The binder covers a largely hydrophobic stretch of β-strands and adjoining loops on a Tat pathway signal sequence domain protein from Mycobacteriales. Leucine, valine and proline supply much of this surface, alongside a few aromatic and polar side chains. The binder is a 65-residue minibinder that lays two helices against it. All structures and binding outcomes here come from computation, and none has been measured.

Target sequence: MLTTRRLVTGATVAAAAAAIAVPTAGTAHAAPATVYQIPASALAVSGLVVPGPYFASVTAQTTGKAGELRVSAPASPSICSSSAAGALVRIGYVGLTTGRSGGVTVKPCPYFLDPAPTSAVIHPGGGQALLSIQVTGSAAYPNAGQPSLPGVATVGVP

Starting binder sequence: SERIRRIQELIDEGMEVHREMREIYERKAKYPDRPKEAEERDERRLRELEAENMAIYDEIMALVA

The two are predicted to dock like this:
């Protein structure tokens, strides 16, 4: 973050490098929320390119507007070169302060020919929000990234 | 805040479940020709972890309902 270097101007504070992001004036970014999901069948499917499990995660960013986040779940190039390339990701949310709930579906692989967007804006409202993530198949590839288990995390929403 | 604190505790437990599942899946991918007994042990453990993940998830969802 921009202000971290400016705060280290000769003070002898022995504080451990805190995982606290120092917000900048004007625009603040929420820390990425990581929500892991392990498809039970991904080992066999990903063996076409690179053997390994598919661990989906949510990236969340502020938009400059209160109460909302931009969310995506980008996959690695190796996942996008596997039979999981046709998977989609459902991102659900609940604002824990506001009670607002909903969800969006994004595509983790940007060149997959599916109408789902690569990112979407959600509106949980300010405060803490619960995010959930689950890999789903797509209409064209119902078994891509399947089966899967959901994951959850909390994230702060400005 | 008691509800939010409980949700965060459950999320921490779920992250431990996912960490162990990740280790098992990575081990299975790295060593595909392991002895049958080792493979069967990992598969049993994965089924336990899947059930635990779903129990944690269901409890979190009930708290946010």
């Amino acid at each position: 973050m921009l202000t971290t270097r400016r705060l280290v101007t000769g003070a002898t504070v022995a504080a451990a490098a805190a995982a606290i992001a120092v917000p900048t004036a004007g625009t603040a970014h929420a820390a990425p929320a990581t929500v892991y999901q392990i498809p039970a069948s991904a080992l066999a499917v990903s063996g076409l390119v690179v053997p390994g499990p598919y661990f989906a995660s949510v990236t969340a960013q502020t938009t400059g507007k209160a109460g909302e986040l931009r969310v995506s779940a980008p996959a690695s190039p190796s996942i996008c070169s596997s039979s999981a390339a046709g998977a989609l990701v459902r991102i659900g949310y609940v604002g824990l302060t506001t009670g607002r709930s909903g969800g969006v579906t994004v595509k983790p692989c940007p060149y997959f020919l599916d109408p789902a967007p690569t990112s979407a804006v959600i509106h949980p409202g300010g405060g803490q929000a619960l995010l959930s993530i689950q890999v789903t198949g797509s209409a064209a590839y119902p078994n891509a990234g399947q089966p899967s288990l959901p994951g959850v995390a909390t994230v702060g929403v400005p | 805040s008691e509800r939010i604190r409980r949700i965060q505790e459950l999320i921490d437990e779920g992250m431990e479940v996912h960490r162990e599942m990740r280790e098992i899946y990575e081990r299975k991918a790295k060593y595909p020709d392991r002895p049958k007994e080792a493979e069967e042990r990992d598969e049993r453990r994965l089924r336990e972890l899947e059930a635990e993940n779903m129990a944690i998830y269901d409890e979190i969802m009930a708290l946010v309902a």

At the start, the binder's first helix runs from target Leu96 past Tyr36 to Phe55 and Pro53. The second returns over target Leu149, Pro150 and Val152 to Leu130 and Val94. Every edit is on the binder, and each mutant is compared with the baseline, the best design so far.

## Mutant 1: positions 3, 29, 57 and 64

Changing arginine 3 to lysine, alanine 29 to serine, tyrosine 57 to methionine and valine 64 to leucine sharply decreases predicted affinity. In the baseline, Arg3 hydrogen-bonds to the backbone of target Leu96, Tyr57 covers target Pro150 and Val152, and Val64 meets target Val94, Leu96 and Leu130. Ala29 only grazes target Pro51. The mutant cannot be placed reliably, and no single edit can be blamed. The starting design remains the baseline.

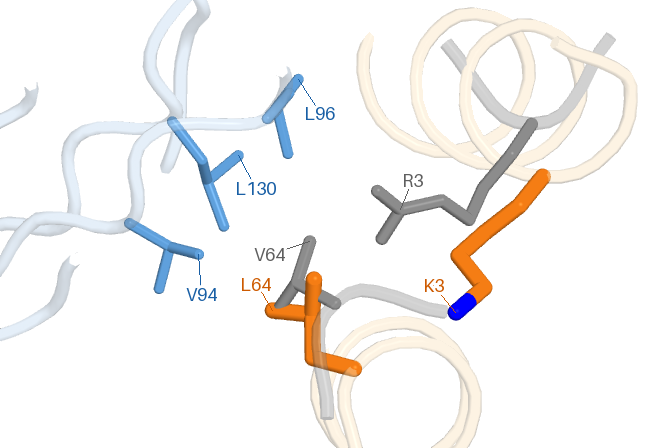
Valine 64 to leucine and arginine 3 to lysine near target Val94, Leu96 and Leu130, with old side chains gray, new ones orange and target residues blue. Only one of the repeated predictions is pictured each time, with dashes for its possible hydrogen bonds; a bond that most other predictions lack is treated as absent in the text.

## Mutant 2: positions 22, 25, 28 and 64

Arginine 22 to alanine, tyrosine 25 to tryptophan, lysine 28 to valine and valine 64 to tryptophan together leave predicted affinity about the same. Ala22 gives up target Phe55, Trp25 adds target Gly52 to Pro53, and Trp64 trades target Leu130 for Gly99. Position 28 makes no lasting contact either way. The binder shifts toward target Tyr36 and Gln37, gaining a hydrogen bond from Asp12 but losing those from Arg3 and Asn53. Gains and losses may cancel, and the edits are not kept.

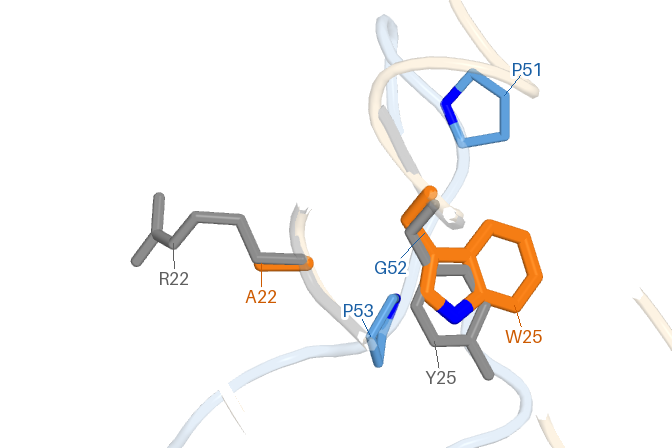
Tyrosine 25 to tryptophan and arginine 22 to alanine with target Gly52 and Pro53, the old binder overlaid on the new pose.

## Mutant 3: position 7

With isoleucine 7 changed to tyrosine, the binder is predicted to bind far more weakly. Ile7, early in the first helix, rests against target Leu96, whereas the mutant finds no dependable placement. The large ring probably fits poorly where a compact aliphatic group sat.

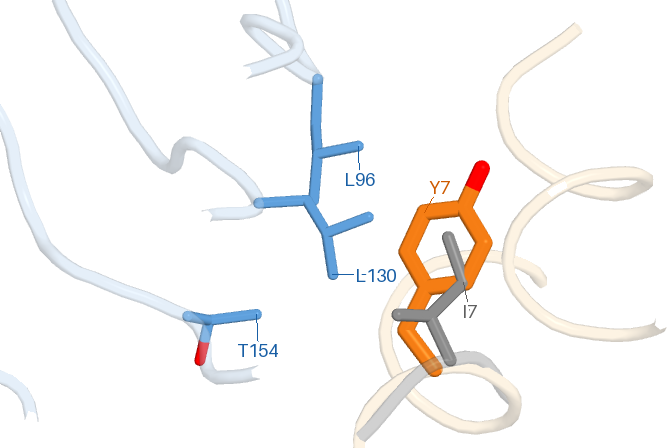
Isoleucine 7 to tyrosine near target Leu96, Leu130 and Thr154, with the mutant overlaid on the earlier pose.

## Mutant 4: position 7

Isoleucine 7 to glutamine is computed to be strongly unfavorable. A polar amide replaces the hydrocarbon beside target Leu96, and no convincing complex forms. Taken with tyrosine, this suggests that the site needs both modest size and nonpolar character, so Ile7 stays.

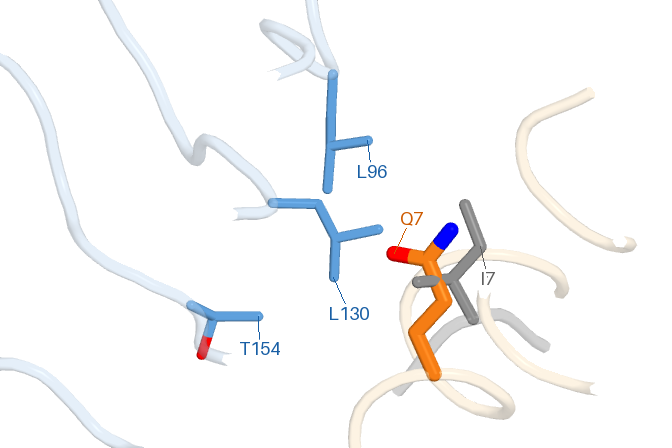
Isoleucine 7 to glutamine beside target Leu96, Leu130 and Thr154.

## Mutant 5: position 25

Tyrosine 25 to isoleucine comes out behind in the prediction. Late in the first helix, Tyr25 lies against target Pro53. Ile25 keeps that contact and also reaches target Phe55, so the contacts alone do not explain the decline. A flat aromatic face may suit the proline ring better.

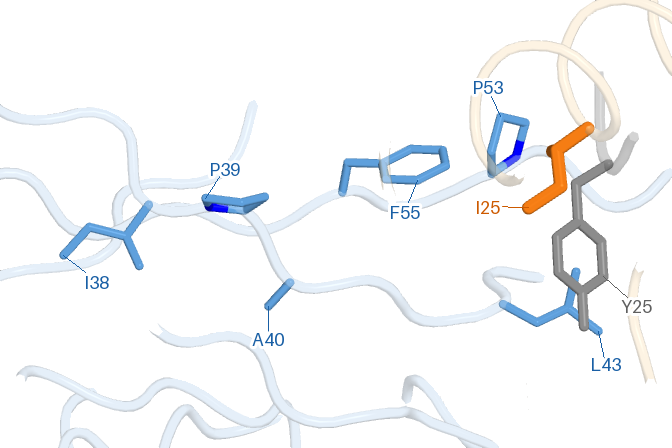
Tyrosine 25 to isoleucine near target Pro53 and Phe55.

## Mutant 6: positions 11, 18, 25 and 60

Predicted affinity decreases greatly with isoleucine 11 to threonine, histidine 18 to phenylalanine, tyrosine 25 to methionine and isoleucine 60 to arginine. Baseline Ile11 lies along target Val152, Ala153 and Thr154, and Ile60 meets target Leu130. Adding polarity and charge there is a plausible cost, but the mutant's placement is uncertain and the effects cannot be separated.

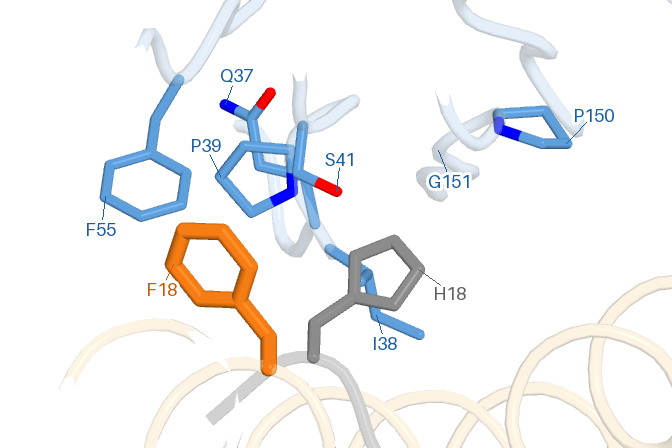
Histidine 18 to phenylalanine among target Ile38, Pro39 and Phe55.

## Mutant 7: positions 11, 18, 25 and 64

A mutant combining isoleucine 11 to tryptophan, histidine 18 to isoleucine, tyrosine 25 to leucine and valine 64 to leucine is predicted to bind much more weakly. Although every new side chain is hydrophobic, no reliable complex emerges. Trp11 might crowd the target strand around Ala153, and losing the ring beside target Pro53 may contribute.

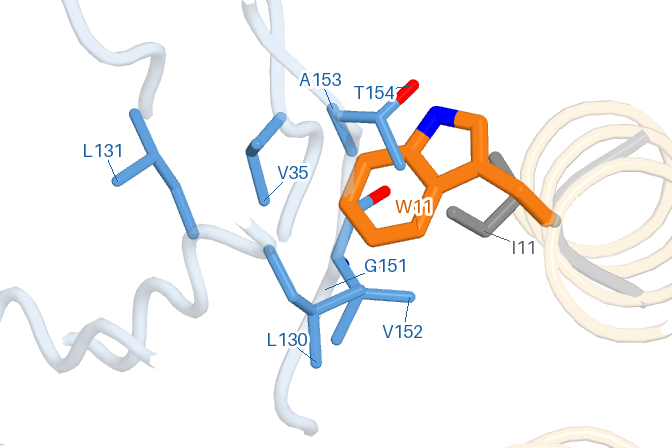
Isoleucine 11 to tryptophan near target Val152, Ala153 and Thr154, with the mutant overlaid on the earlier pose.

## Mutant 8: position 18

Histidine 18 to leucine makes little difference to predicted affinity. Midway along the first helix, His18 only brushes the surface, while Leu18 settles against target Tyr36, Ile38 and Phe55. The added packing brings no clear benefit, and the baseline is unchanged.

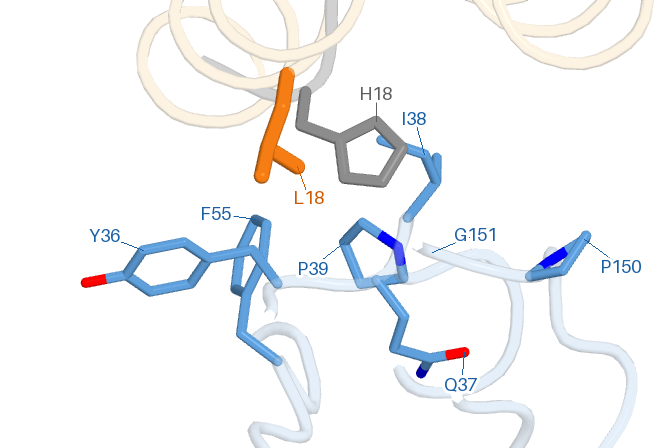
Histidine 18 to leucine among target Tyr36, Ile38 and Phe55.

## Mutant 9: position 57

Tyrosine 57 to proline comes out far behind in the prediction. The ring that covered target Pro150 and Val152 is gone, and the binder has no well-defined placement. Proline also lacks the backbone amide hydrogen that a helix uses, so it may distort the second helix too.

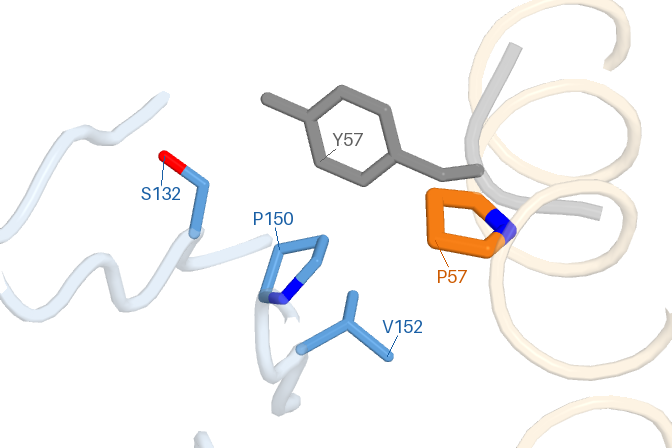
Tyrosine 57 to proline beside target Ser132, Pro150 and Val152.

## Mutant 10: position 64

Changing valine 64 to alanine increases predicted affinity. At the end of the second helix, Val64 presses on target Val94, Leu96 and Leu130, which Ala64 merely skims. Elsewhere, binder Ile4 gains target Gln128 and binder Ile11 loses target Thr154. The smaller side chain may let this end of the binder settle more comfortably. Ala64 enters the baseline.

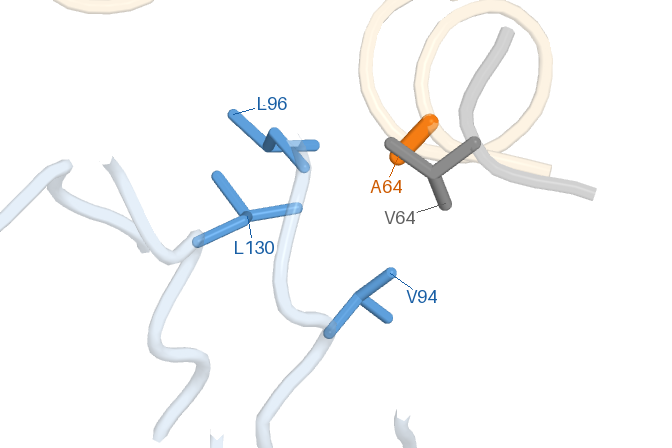
Valine 64 to alanine beside target Val94, Leu96 and Leu130.

## Mutant 11: position 64

Alanine 64 to phenylalanine is computed to be highly unfavorable. The light contact with target Val94, Leu96 and Leu130 gives way to an uncertain placement. Crowding is plausible, but size cannot be the whole story, since tryptophan is tolerated in mutant 2, with other edits and a shifted binder. Ala64 stays.

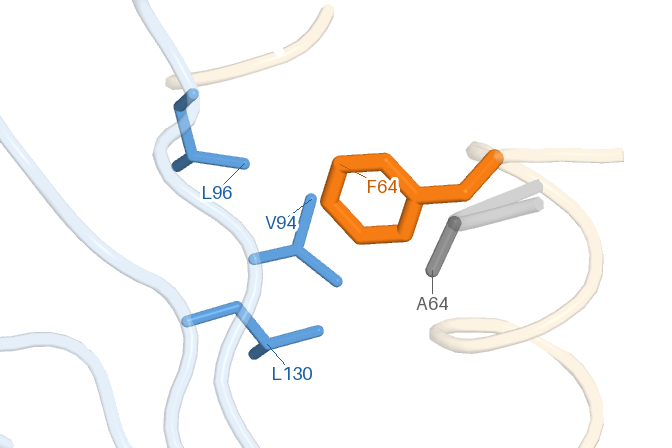
Alanine 64 to phenylalanine beside target Val94, Leu96 and Leu130.

## Mutant 12: positions 3, 7, 60 and 61

Together, arginine 3 to leucine, isoleucine 7 to threonine, isoleucine 60 to leucine and methionine 61 to leucine decrease predicted affinity steeply. In the baseline, the first pair engages target Leu96 and the second target Leu130, while the mutant yields no trustworthy complex. A penalty for polar Thr7 would agree with the earlier edits there, though it is not isolated here.

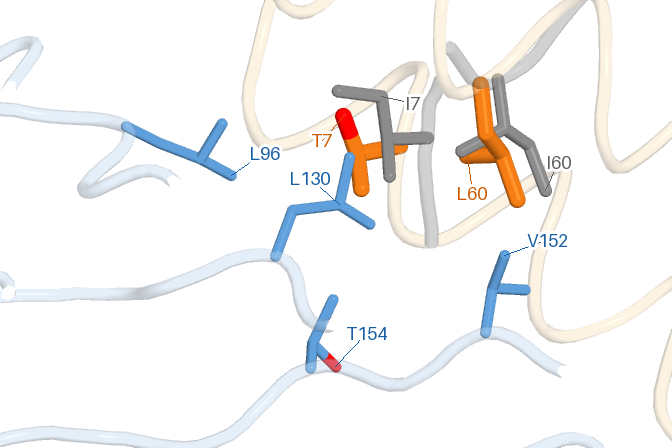
Isoleucine 7 to threonine and isoleucine 60 to leucine near target Leu96, Leu130 and Val152.

## Mutant 13: position 21

Methionine 21 to isoleucine comes out roughly level in the prediction. In the current baseline, Met21 of the first helix hardly reaches target Leu149, and Ile21 leans on target Leu43 instead. The exchange appears to matter little and is not carried forward.

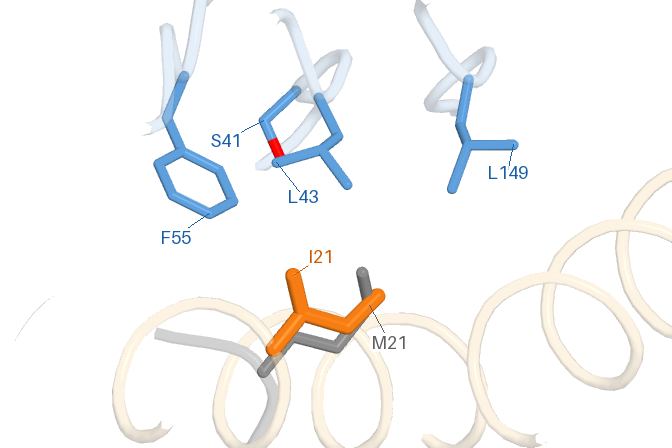
Methionine 21 to isoleucine near target Leu43 and Leu149.

## Mutant 14: position 57

The tyrosine 57 to serine mutant is predicted to bind far more weakly. Serine keeps a hydroxyl but has no ring to cover target Pro150 and Val152, and the binder's position becomes uncertain. The broad face of tyrosine seems to be what this patch needs.

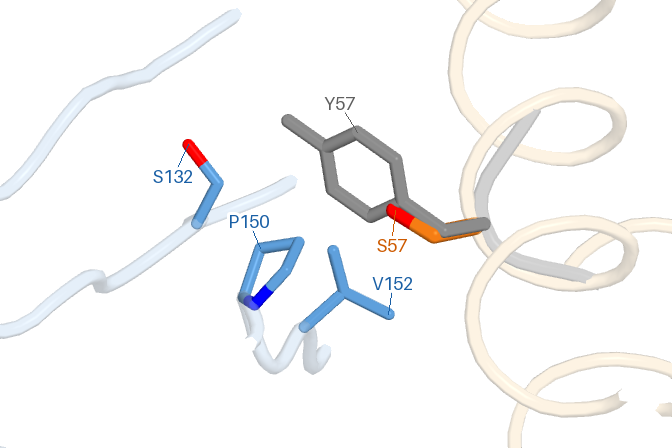
Tyrosine 57 to serine near target Pro150 and Val152, with the mutant overlaid on the earlier pose.

## Mutant 15: position 22

Arginine 22 to tryptophan is computed to be favorable. Both side chains reach target Phe55 from the first helix, but a rigid indole probably partners that ring better than a flexible, charged chain. The binder also shifts: Gln8 gains target Tyr36, and Ile11 leaves target Val152 while gaining target Tyr36 and Gln37. That repositioning may supply part of the benefit. Trp22 joins Ala64 in the baseline.

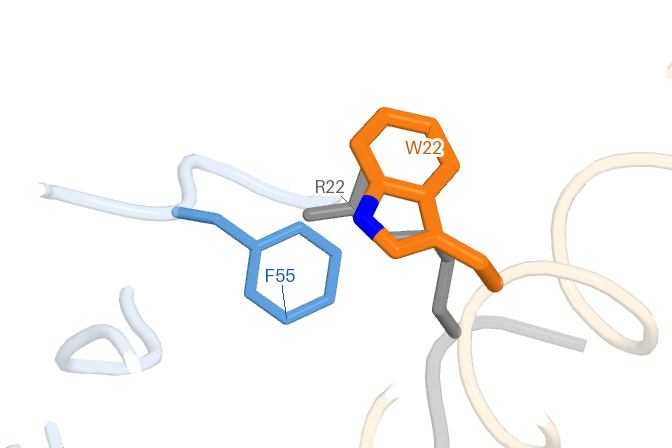
Arginine 22 to tryptophan beside target Phe55.

## Mutant 16: position 57

Predicted affinity decreases sharply when tyrosine 57 changes to leucine. Leu57 still meets target Pro150 and Val152 but misses Gly151 between them. Binder Trp22 gains target Pro53, while binder Ile7 and Met15 lose target Leu96 and Tyr36, respectively. Hydrophobicity alone seems insufficient, and the flat ring may help seat the whole binder. Tyr57 stays.

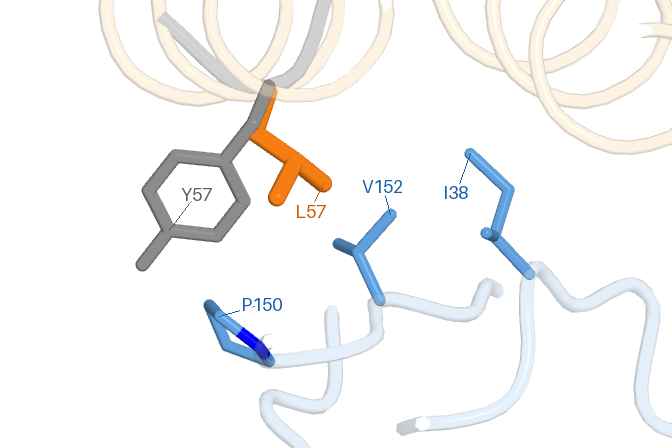
Tyrosine 57 to leucine near target Ile38, Pro150 and Val152, with the old binder overlaid on the new pose.

## Mutant 17: positions 12, 15, 16 and 53

With aspartate 12 to alanine, methionine 15 to isoleucine, glutamate 16 to arginine and asparagine 53 to glutamine, the binder is predicted to bind more tightly. Ala12 gives up a hydrogen bond to target Tyr36, while Ile15 keeps that tyrosine and adds target Gln37. The longer Gln53 rests on target Ile38, which Asn53 only grazed. Position 16 has no persistent contact before or after. Better coverage of this strand may outweigh the lost bond, but no edit can be credited alone. All four are kept.

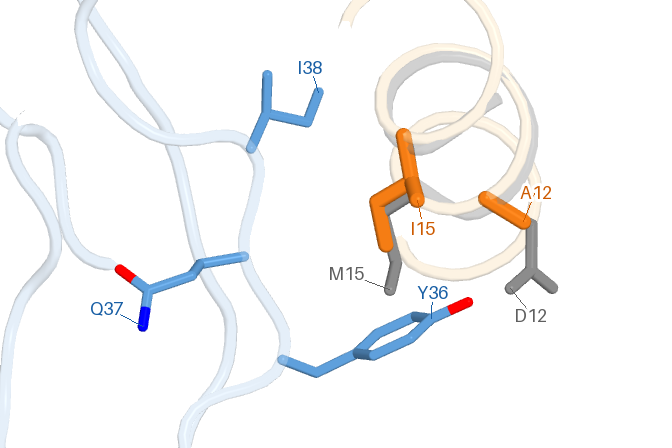
Methionine 15 to isoleucine and aspartate 12 to alanine beside target Tyr36, Gln37 and Ile38.

## What the target wants

The best design is mutant 17, which carries Ala12, Ile15, Arg16, Trp22, Gln53 and Ala64 and is predicted to bind far more tightly than the start, with a confidently modelled interface.

Final binder sequence: SERIRRIQELIAEGIRVHREMWEIYERKAKYPDRPKEAEERDERRLRELEAEQMAIYDEIMALAA

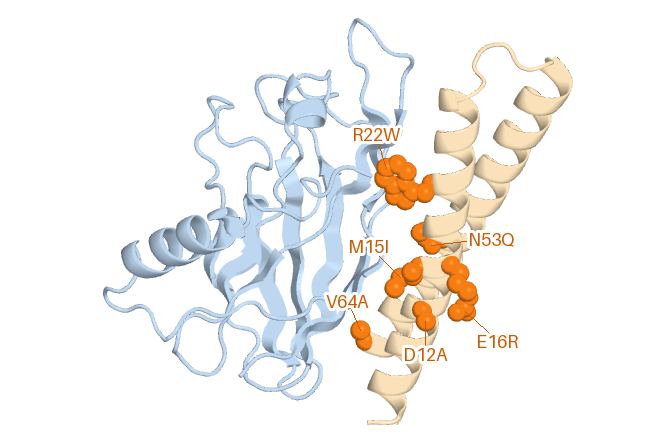
The final complex, with the target pale blue, the binder pale orange and side chains that differ from the start as orange spheres.

On the binder's first helix, the predictions favor a run of aliphatic side chains followed by aromatic ones. Ile7 belongs against target Leu96, while Ile11 and Ile15, varied only in combinations, cover target Tyr36 and Gln37. Trp22 and Tyr25 then present rings to target Phe55 and Pro53. The final model also has hydrogen bonds from binder Arg3 to the backbone of target Leu96 and from binder Gln8 to target Thr154.

On the second helix, the predictions favor Tyr57 across target Pro150, Gly151 and Val152, and a small alanine at position 64. Binder Met54, Ile60 and Met61 supply the surrounding nonpolar contact, and Gln53 reaches target Ile38, though their separate contributions are untested.

The predictions argue against polar or bulky residues at binder position 7, removing the ring at 25 or 57, and phenylalanine at 64. Extra packing at 18 or 21 brings no clear gain, so the shape of each side chain appears to matter more than simply adding hydrophobic contact.